Mutations in a minibinder against a Fusarium thioredoxin

The target is thioredoxin from the Fusarium incarnatum-equiseti species complex.

Target sequence: MTVIEIKDRAHYQDIINNNKVVIIDAWATWCGPCRFISPIFEQLSEREEFNKSGVVFAKVDVDQAEDVSQELGIRAMPTFISFYDGELQDKLQGADPNGLEKLVQEVTSKV

Starting binder sequence: ENEDKLLEEIRGETENGRYIIEVERYAINLYLYEKGSDDYIEIDIWFRPDATDDDIKEIADYALEQAKKL

Here is the predicted structure of the unmutated complex.
Amino acid sequence: MTVIEIKDRAHYQDIINNNKVVIIDAWATWCGPCRFISPIFEQLSEREEFNKSGVVFAKVDVDQAEDVSQELGIRAMPTFISFYDGELQDKLQGADPNGLEKLVQEVTSKV
Amino acid sequence: ENEDKLLEEIRGETENGRYIIEVERYAINLYLYEKGSDDYIEIDIWFRPDATDDDIKEIADYALEQAKKL
């Protein structure tokens, strides 16, 4: 399994502070556009050029992990957030496959 | 009563094509058309139920900025 499910705030903090690059898919079960793009996010996590040591792809269900959703300020979905060295780098809102690949390419190129 | 009521529609054109942005209470739908084509790409954003009018405006501004980049 290449996409880690974030369970709560402590887990989220551990992930972003212990990995050079983290990309997070913030989604909800009732979100139709999320269901469209989540398989694409998983496919990106499996590509050799992105599946590198120190790079983590993660997902968070905003209803199951409300503390994480509040900390990240998630009001709309899907939202994709990239982190480099524990710091927020970029954010993409909406089910945009081309934009998502671009976000992933840009942040993983730093490793 | 009409929770999917269209609040605003924004239309525009760039050197690469046309865009339409539908702003609704619970969603923003971005339609991107290639130049000279009726084919489009749809990018959808769904709001949490507790999203404010300011949240909707912020995301609509974001969608417009993205549409202009094509």

Every structure and outcome described here is a computed prediction, and none has been measured in the laboratory.

The first step applies R48S/D55R to the starting binder, which serves as the parent, the best design so far. Binder R48 hydrogen-bonds to target S69 and the R75 backbone and lies against R75 and M77, while binder D55 forms a salt bridge with that same arginine. The predicted effect is strongly negative, and the mutations are dropped. No reliable binding mode emerges, plausibly because R55 replaces an attraction to target R75 with a repulsion.

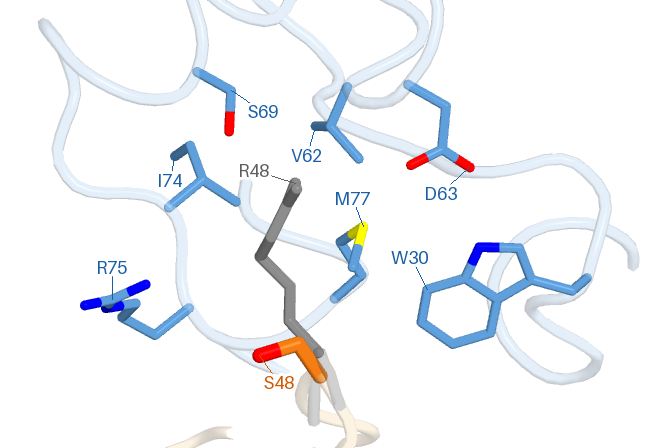
R48S overlaid on the parent's pose, with the old side chain in gray, the new one in orange and target residues, including S69, R75 and M77, in blue. Throughout, dashed lines are the polar contacts of just the one model drawn; the description keeps to bonds found in a majority of the models.

The next step is I43Y/R48D. Binder I43, in the strand that runs along the target, rests on target G94 and D96, while R48 meets target S69, R75 and M77 from the following loop. The pair has a large negative predicted effect. The binder cannot be placed with confidence, so no contacts show which mutation is responsible.

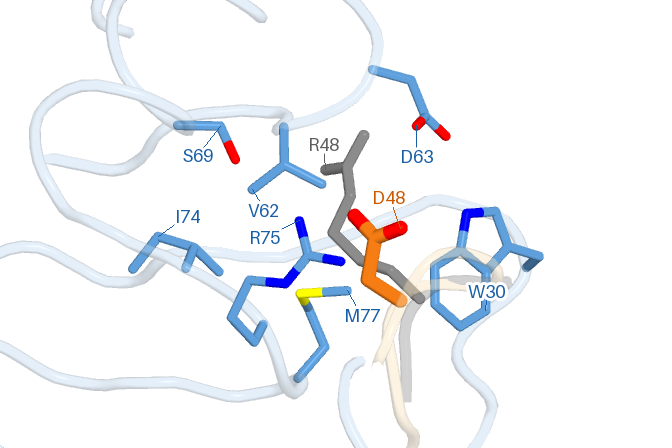
R48D beside target D63, S69, R75 and M77.

I43H/Y62D changes the same isoleucine along with helix residue Y62, which leans on target Q93 and hydrogen-bonds to its backbone. Here too the predicted effect is strongly negative. The complex is uncertain, perhaps because two neighboring holds on the target's Q93 to D96 stretch are disturbed together.

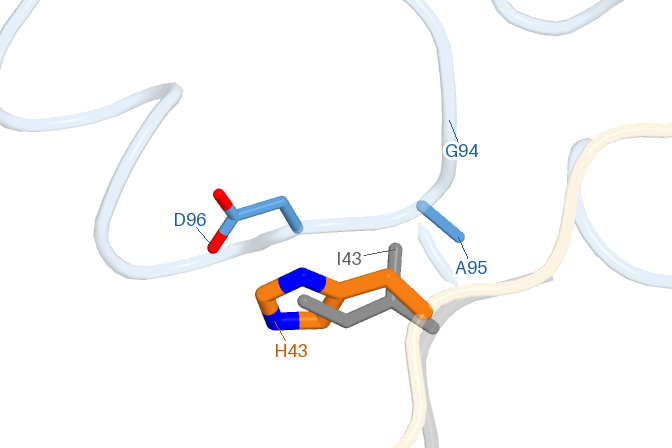
I43H with target G94, A95 and D96.

In I43R/R48H, the residues replaced are again those that meet target G94 and D96 and target S69, R75 and M77, respectively. The predicted effect is sharply negative. Binder R43 gains a salt bridge to target D96 but leaves G94, and binder H48 keeps target R75 and M77 but loses S69. The new charge pair apparently cannot make up for what is given away.

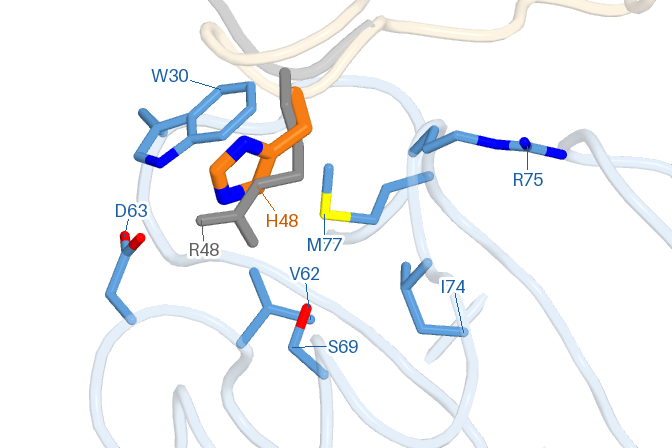
R48H near target S69, R75 and M77.

A27R/E42R alters two binder strand positions: A27 has no stable contact with the target, and E42 only grazes target A95. The predicted effect is positive, and this design becomes the parent. Neither arginine adds a contact, and binder F47 loosens against target A76, so the contacts at these sites do not explain the gain. A less negative overall charge on this acidic binder is one possibility.

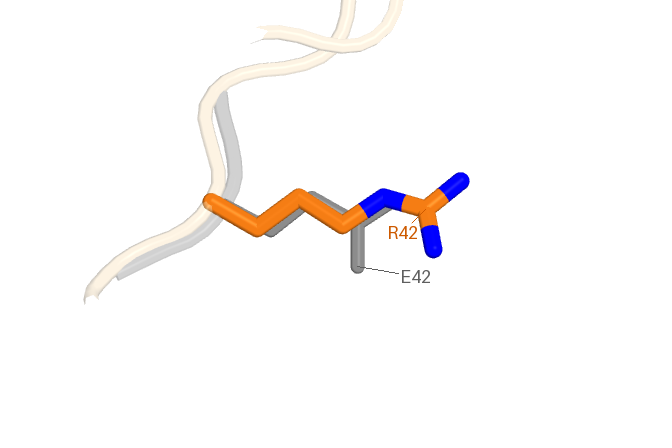
E42R, with no target residue near enough to be drawn.

The following step makes D44S/F47V. Binder D44 sits against target P33 and shares a backbone hydrogen bond with target A95, and binder F47 now only brushes target W30, R75 and A76. A strongly negative predicted effect leaves the parent in place. S44 keeps the aspartate's contacts, V47 slips away from target A76, and some contacts are gained elsewhere, so the size of the loss is unexplained.

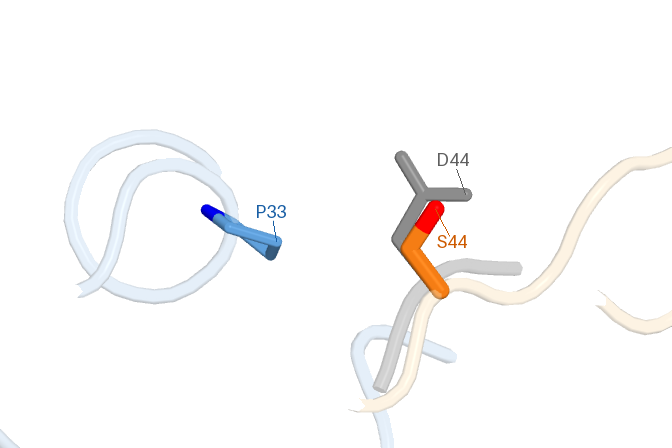
D44S next to target P33.

D44Y/R48K replaces the same aspartate and binder R48, which in this parent forms a salt bridge with target E66, bonds to S69 and lies against the like-charged R75. The predicted effect is negative. Y44 retains target P33 and A95, while K48 keeps target S69 and R75 and adds M77 but loses E66. Keeping the repulsion without the salt bridge may be costly, though the tyrosine could also contribute.

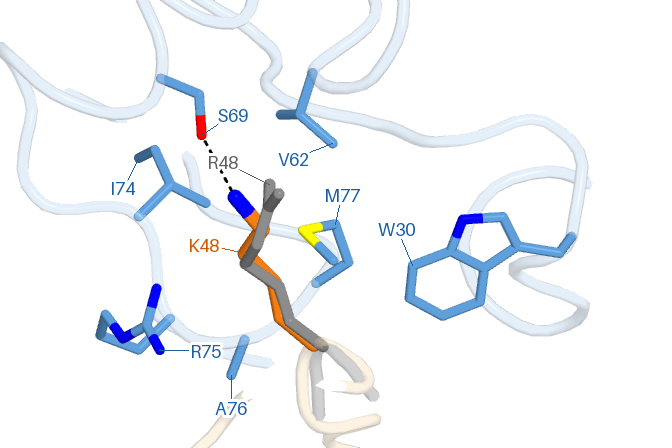
R48K among target S69, R75 and M77.

I45V/R48Q pairs another replacement of that arginine with a shortening of binder I45, which lies on target Q93 and G94. The predicted effect is positive, and both mutations are carried forward. V45 now nestles against target A76, M77 and G94. Q48 gives up target E66 and S69 but keeps the backbone bond to target R75 and rests on R75 and M77. The smaller valine may seat the strand better, and neutral glutamine avoids crowding two positive charges, but this step does not separate their contributions.

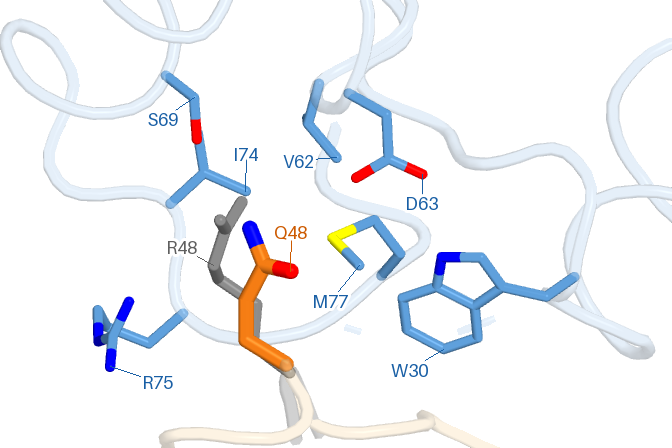
R48Q with target S69, R75 and M77 nearby.

On the new parent, I43F/D50L changes the isoleucine over target G94 and D96 and binder loop residue D50, which holds target R75 through a salt bridge and a backbone hydrogen bond. The predicted effect is strongly negative. No dependable complex is obtained; an ill-fitting ring, the lost charge or both could be the cause.

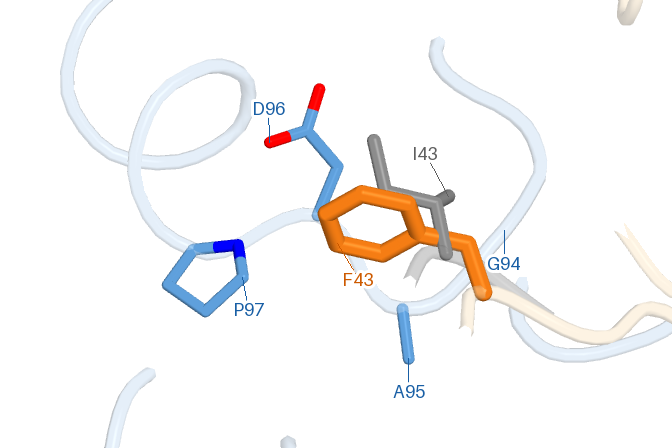
I43F beside target G94, A95, D96 and P97.

W46L/D50W removes that aspartate too, along with binder W46, which covers target W30, C31, G32 and P33 and pairs with the backbone of target M77. The predicted effect is neutral, and the parent is retained. L46 keeps all of these except G32, W50 makes no lasting contact, and binder Q48 gains a bond to the backbone of target I74. Leucine thus seems able to do much of the tryptophan's work, and the D50 salt bridge appears dispensable here.

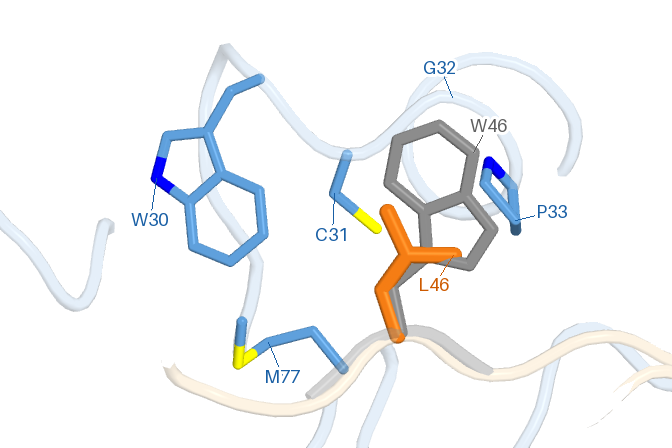
W46L against target W30, C31, G32, P33 and M77.

V23I/I43F combines a conservative mutation at binder V23, which has no persistent target contact, with replacement of the isoleucine on target G94 and D96. The result is a large negative predicted effect. F43 reaches target D96 but not G94, and I23 stays out of the interface. The phenylalanine is the likelier cause, although I23 could affect the binder's own fold.

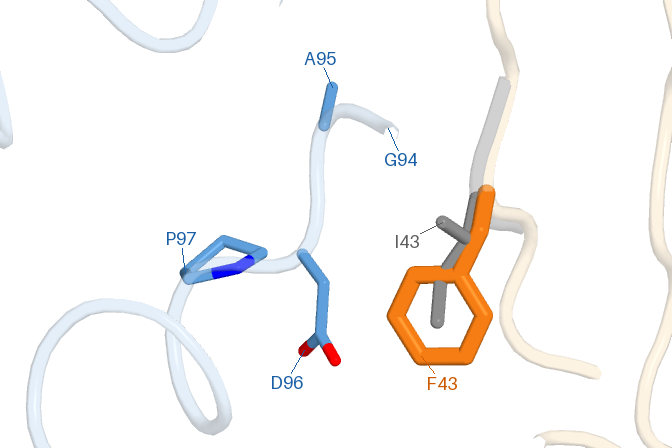
I43F and the target segment from G94 to P97.

Q48L/Y62D replaces the glutamine on target R75 and M77 and the tyrosine that now spans target L92 and Q93 and bonds to the Q93 backbone. The predicted effect is strongly negative. L48 spreads across target I74 to M77, but binder D62 scarcely reaches target Q93, and binder F47 eases off target A76. A short, charged side chain probably cannot stand in for the ring and its hydroxyl, even with a new bond from binder Q66 to target D96.

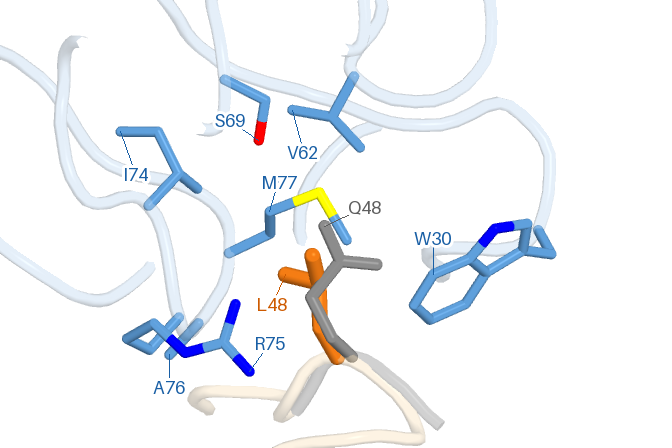
Q48L alongside target I74, R75, A76 and M77.

K5Y/Q48R changes binder K5, a loop residue with no regular target partner, and restores arginine where glutamine meets target R75 and M77. This has a negative predicted effect. Y5 remains unengaged, while R48 recovers the bond to target S69 but again brings its charge near target R75. This supports the idea that removing the charge helped earlier, provided K5Y is harmless.

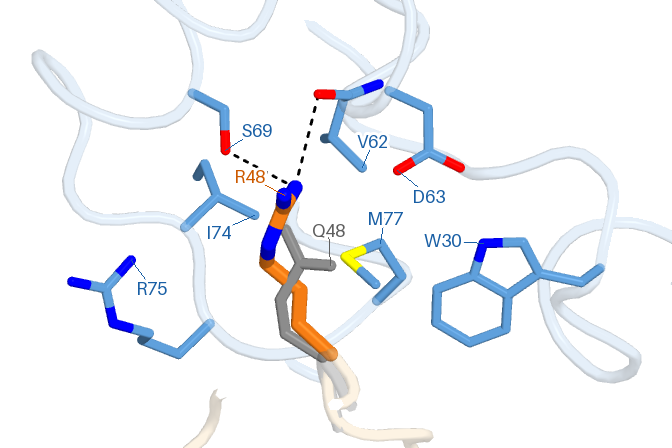
Q48R near target S69, R75 and M77.

With I43H/F47I, the mutations fall on the binder residues that touch target G94 and D96 and target A76, respectively. The predicted effect is negative. H43 lies on target A95 and D96, away from G94, and I47 only skims target W30, R75 and A76. New contacts from binder V45 and I59 seem insufficient to offset the looser fit.

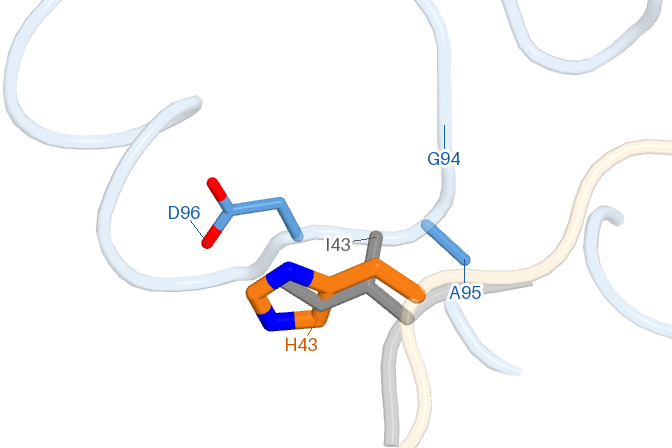
I43H beside target G94, A95 and D96.

F47L/Q48Y changes adjacent binder loop residues, the first resting on target A76 and the second on target R75 and M77. The prediction is essentially unchanged, so neither mutation is kept. Y48 reaches target V62, I74, R75 and M77 and bonds to S69, but binder positions 48 and 50 lose their backbone bonds to target R75, and L47 makes only glancing contact. The gains and losses may roughly cancel.

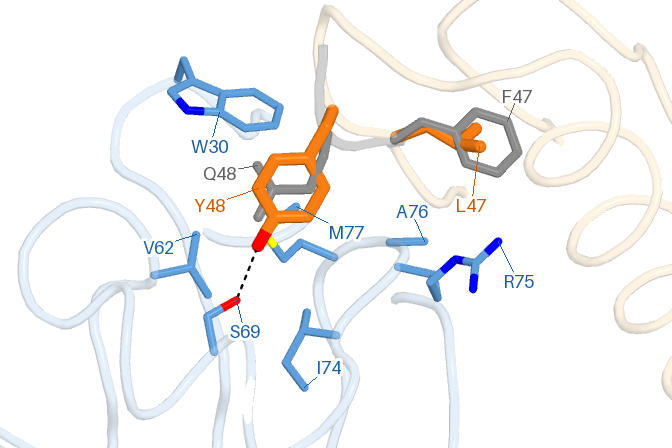
Q48Y and F47L with target V62, S69, I74, R75, A76 and M77.

I43L/F47M keeps both positions hydrophobic, where the parent touches target G94, D96 and A76. The predicted effect is strongly negative. M47 still meets target A76, whereas L43 retains only target D96. Since leucine is an isomer of isoleucine, shape may matter at binder position 43: branching close to the backbone suits a strand and could help cover the target glycine. A cost from the methionine is not excluded.

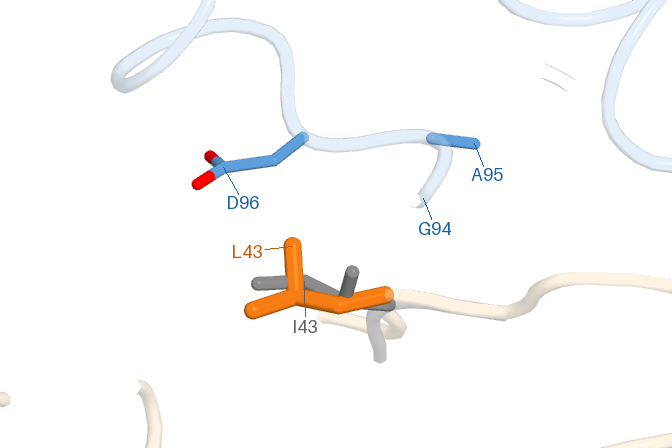
I43L with target G94, A95 and D96.

R42E/F47W returns glutamate to the binder position that grazes target A95 and enlarges the ring on target A76. The predicted effect is heavily negative. The binder has no trustworthy placement, which could reflect the restored negative charge, an oversized indole or both.

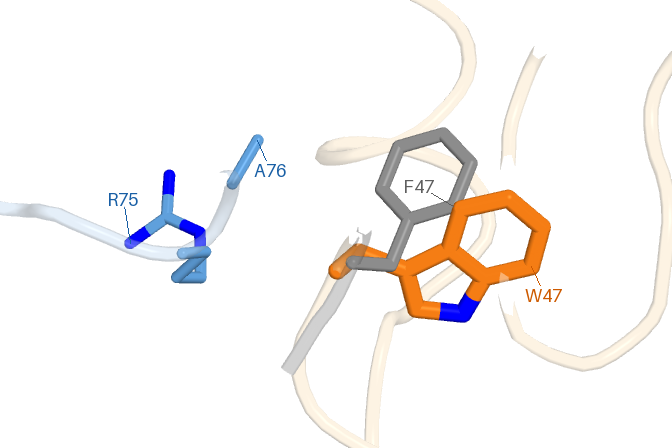
F47W next to target R75 and A76.

V45M/Y62H replaces the valine against target A76, M77 and G94 and the tyrosine on target L92 and Q93. A large negative predicted effect follows. M45 lies on target Q93 and G94, as the original isoleucine did, and binder F47 loses its close fit to target A76. H62 still touches target Q93 but lacks the backbone bond. Methionine may be too long for the valine's niche, and histidine too short to reach the tyrosine's partner.

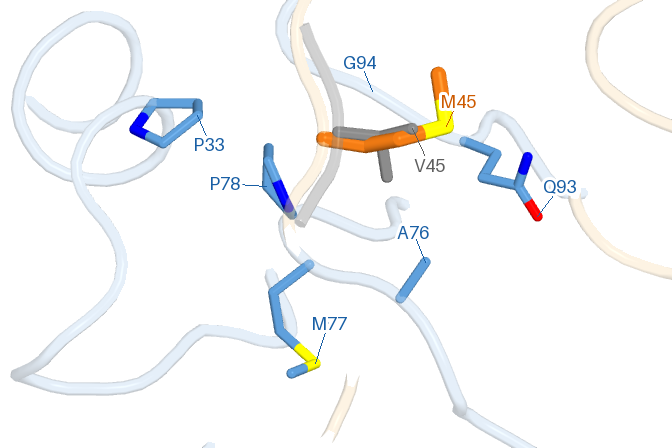
V45M among target A76, M77, Q93 and G94.

D44T/Y62I alters the aspartate that meets target P33 and A95, together with the same tyrosine on target L92 and Q93. The predicted effect is strongly negative, and the parent stands. No convincing arrangement of the two proteins is found. Isoleucine cannot supply the tyrosine's side-chain hydrogen bond, which may account for part of the loss.

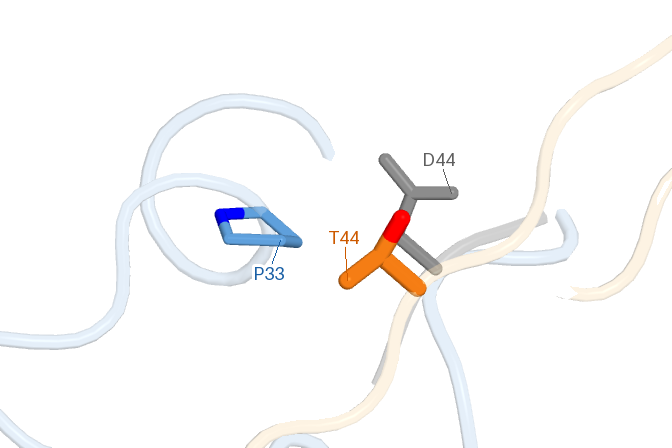
D44T beside target P33.

The best design overall carries A27R/E42R/I45V/R48Q. Relative to the start, the combined predicted effect is strongly positive, and the interface is modelled with confidence.

Final binder sequence: ENEDKLLEEIRGETENGRYIIEVERYRINLYLYEKGSDDYIRIDVWFQPDATDDDIKEIADYALEQAKKL

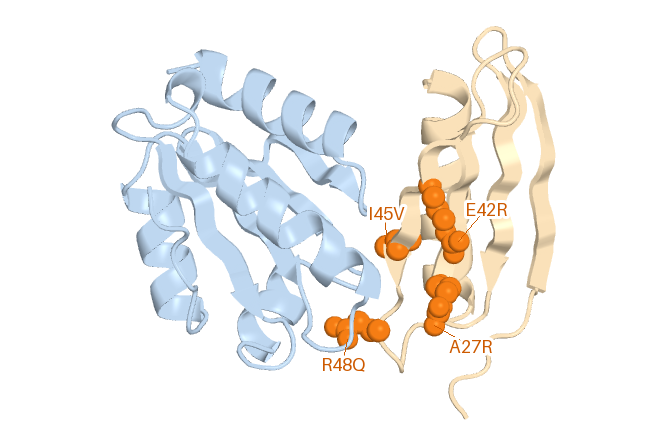
The final complex, with the target in pale blue, the binder in pale orange and the side chains that differ from the start as orange spheres.

The predictions favor a binder whose strand and following loop form backbone hydrogen bonds from positions 44, 46 and 48 to target A95, M77 and R75. Because the mutations come in pairs, preferences at single positions are inferences. Along the binder strand, they point to isoleucine at 43 over target G94 and D96, aspartate at 44 beside target P33, a small branched valine at 45 against target A76 and M77, and a hydrophobic residue at 46, tryptophan or perhaps leucine, over target W30, C31 and P33.

In the binder loop, the favored arrangement has phenylalanine at 47 on target A76, with leucine apparently tolerated, an uncharged residue such as glutamine at 48, and P49 on target W30. From the binder helix, D55 offers a negative charge to target R75, while Y62 supplies both a ring and a hydrogen bond at target Q93. The arginines at binder positions 27 and 42 are favored as a pair despite making little or no contact. The predictions argue against placing positive charge next to target R75, lengthening binder residue 45, giving up Y62, or replacing I43 with a side chain that lets go of target G94.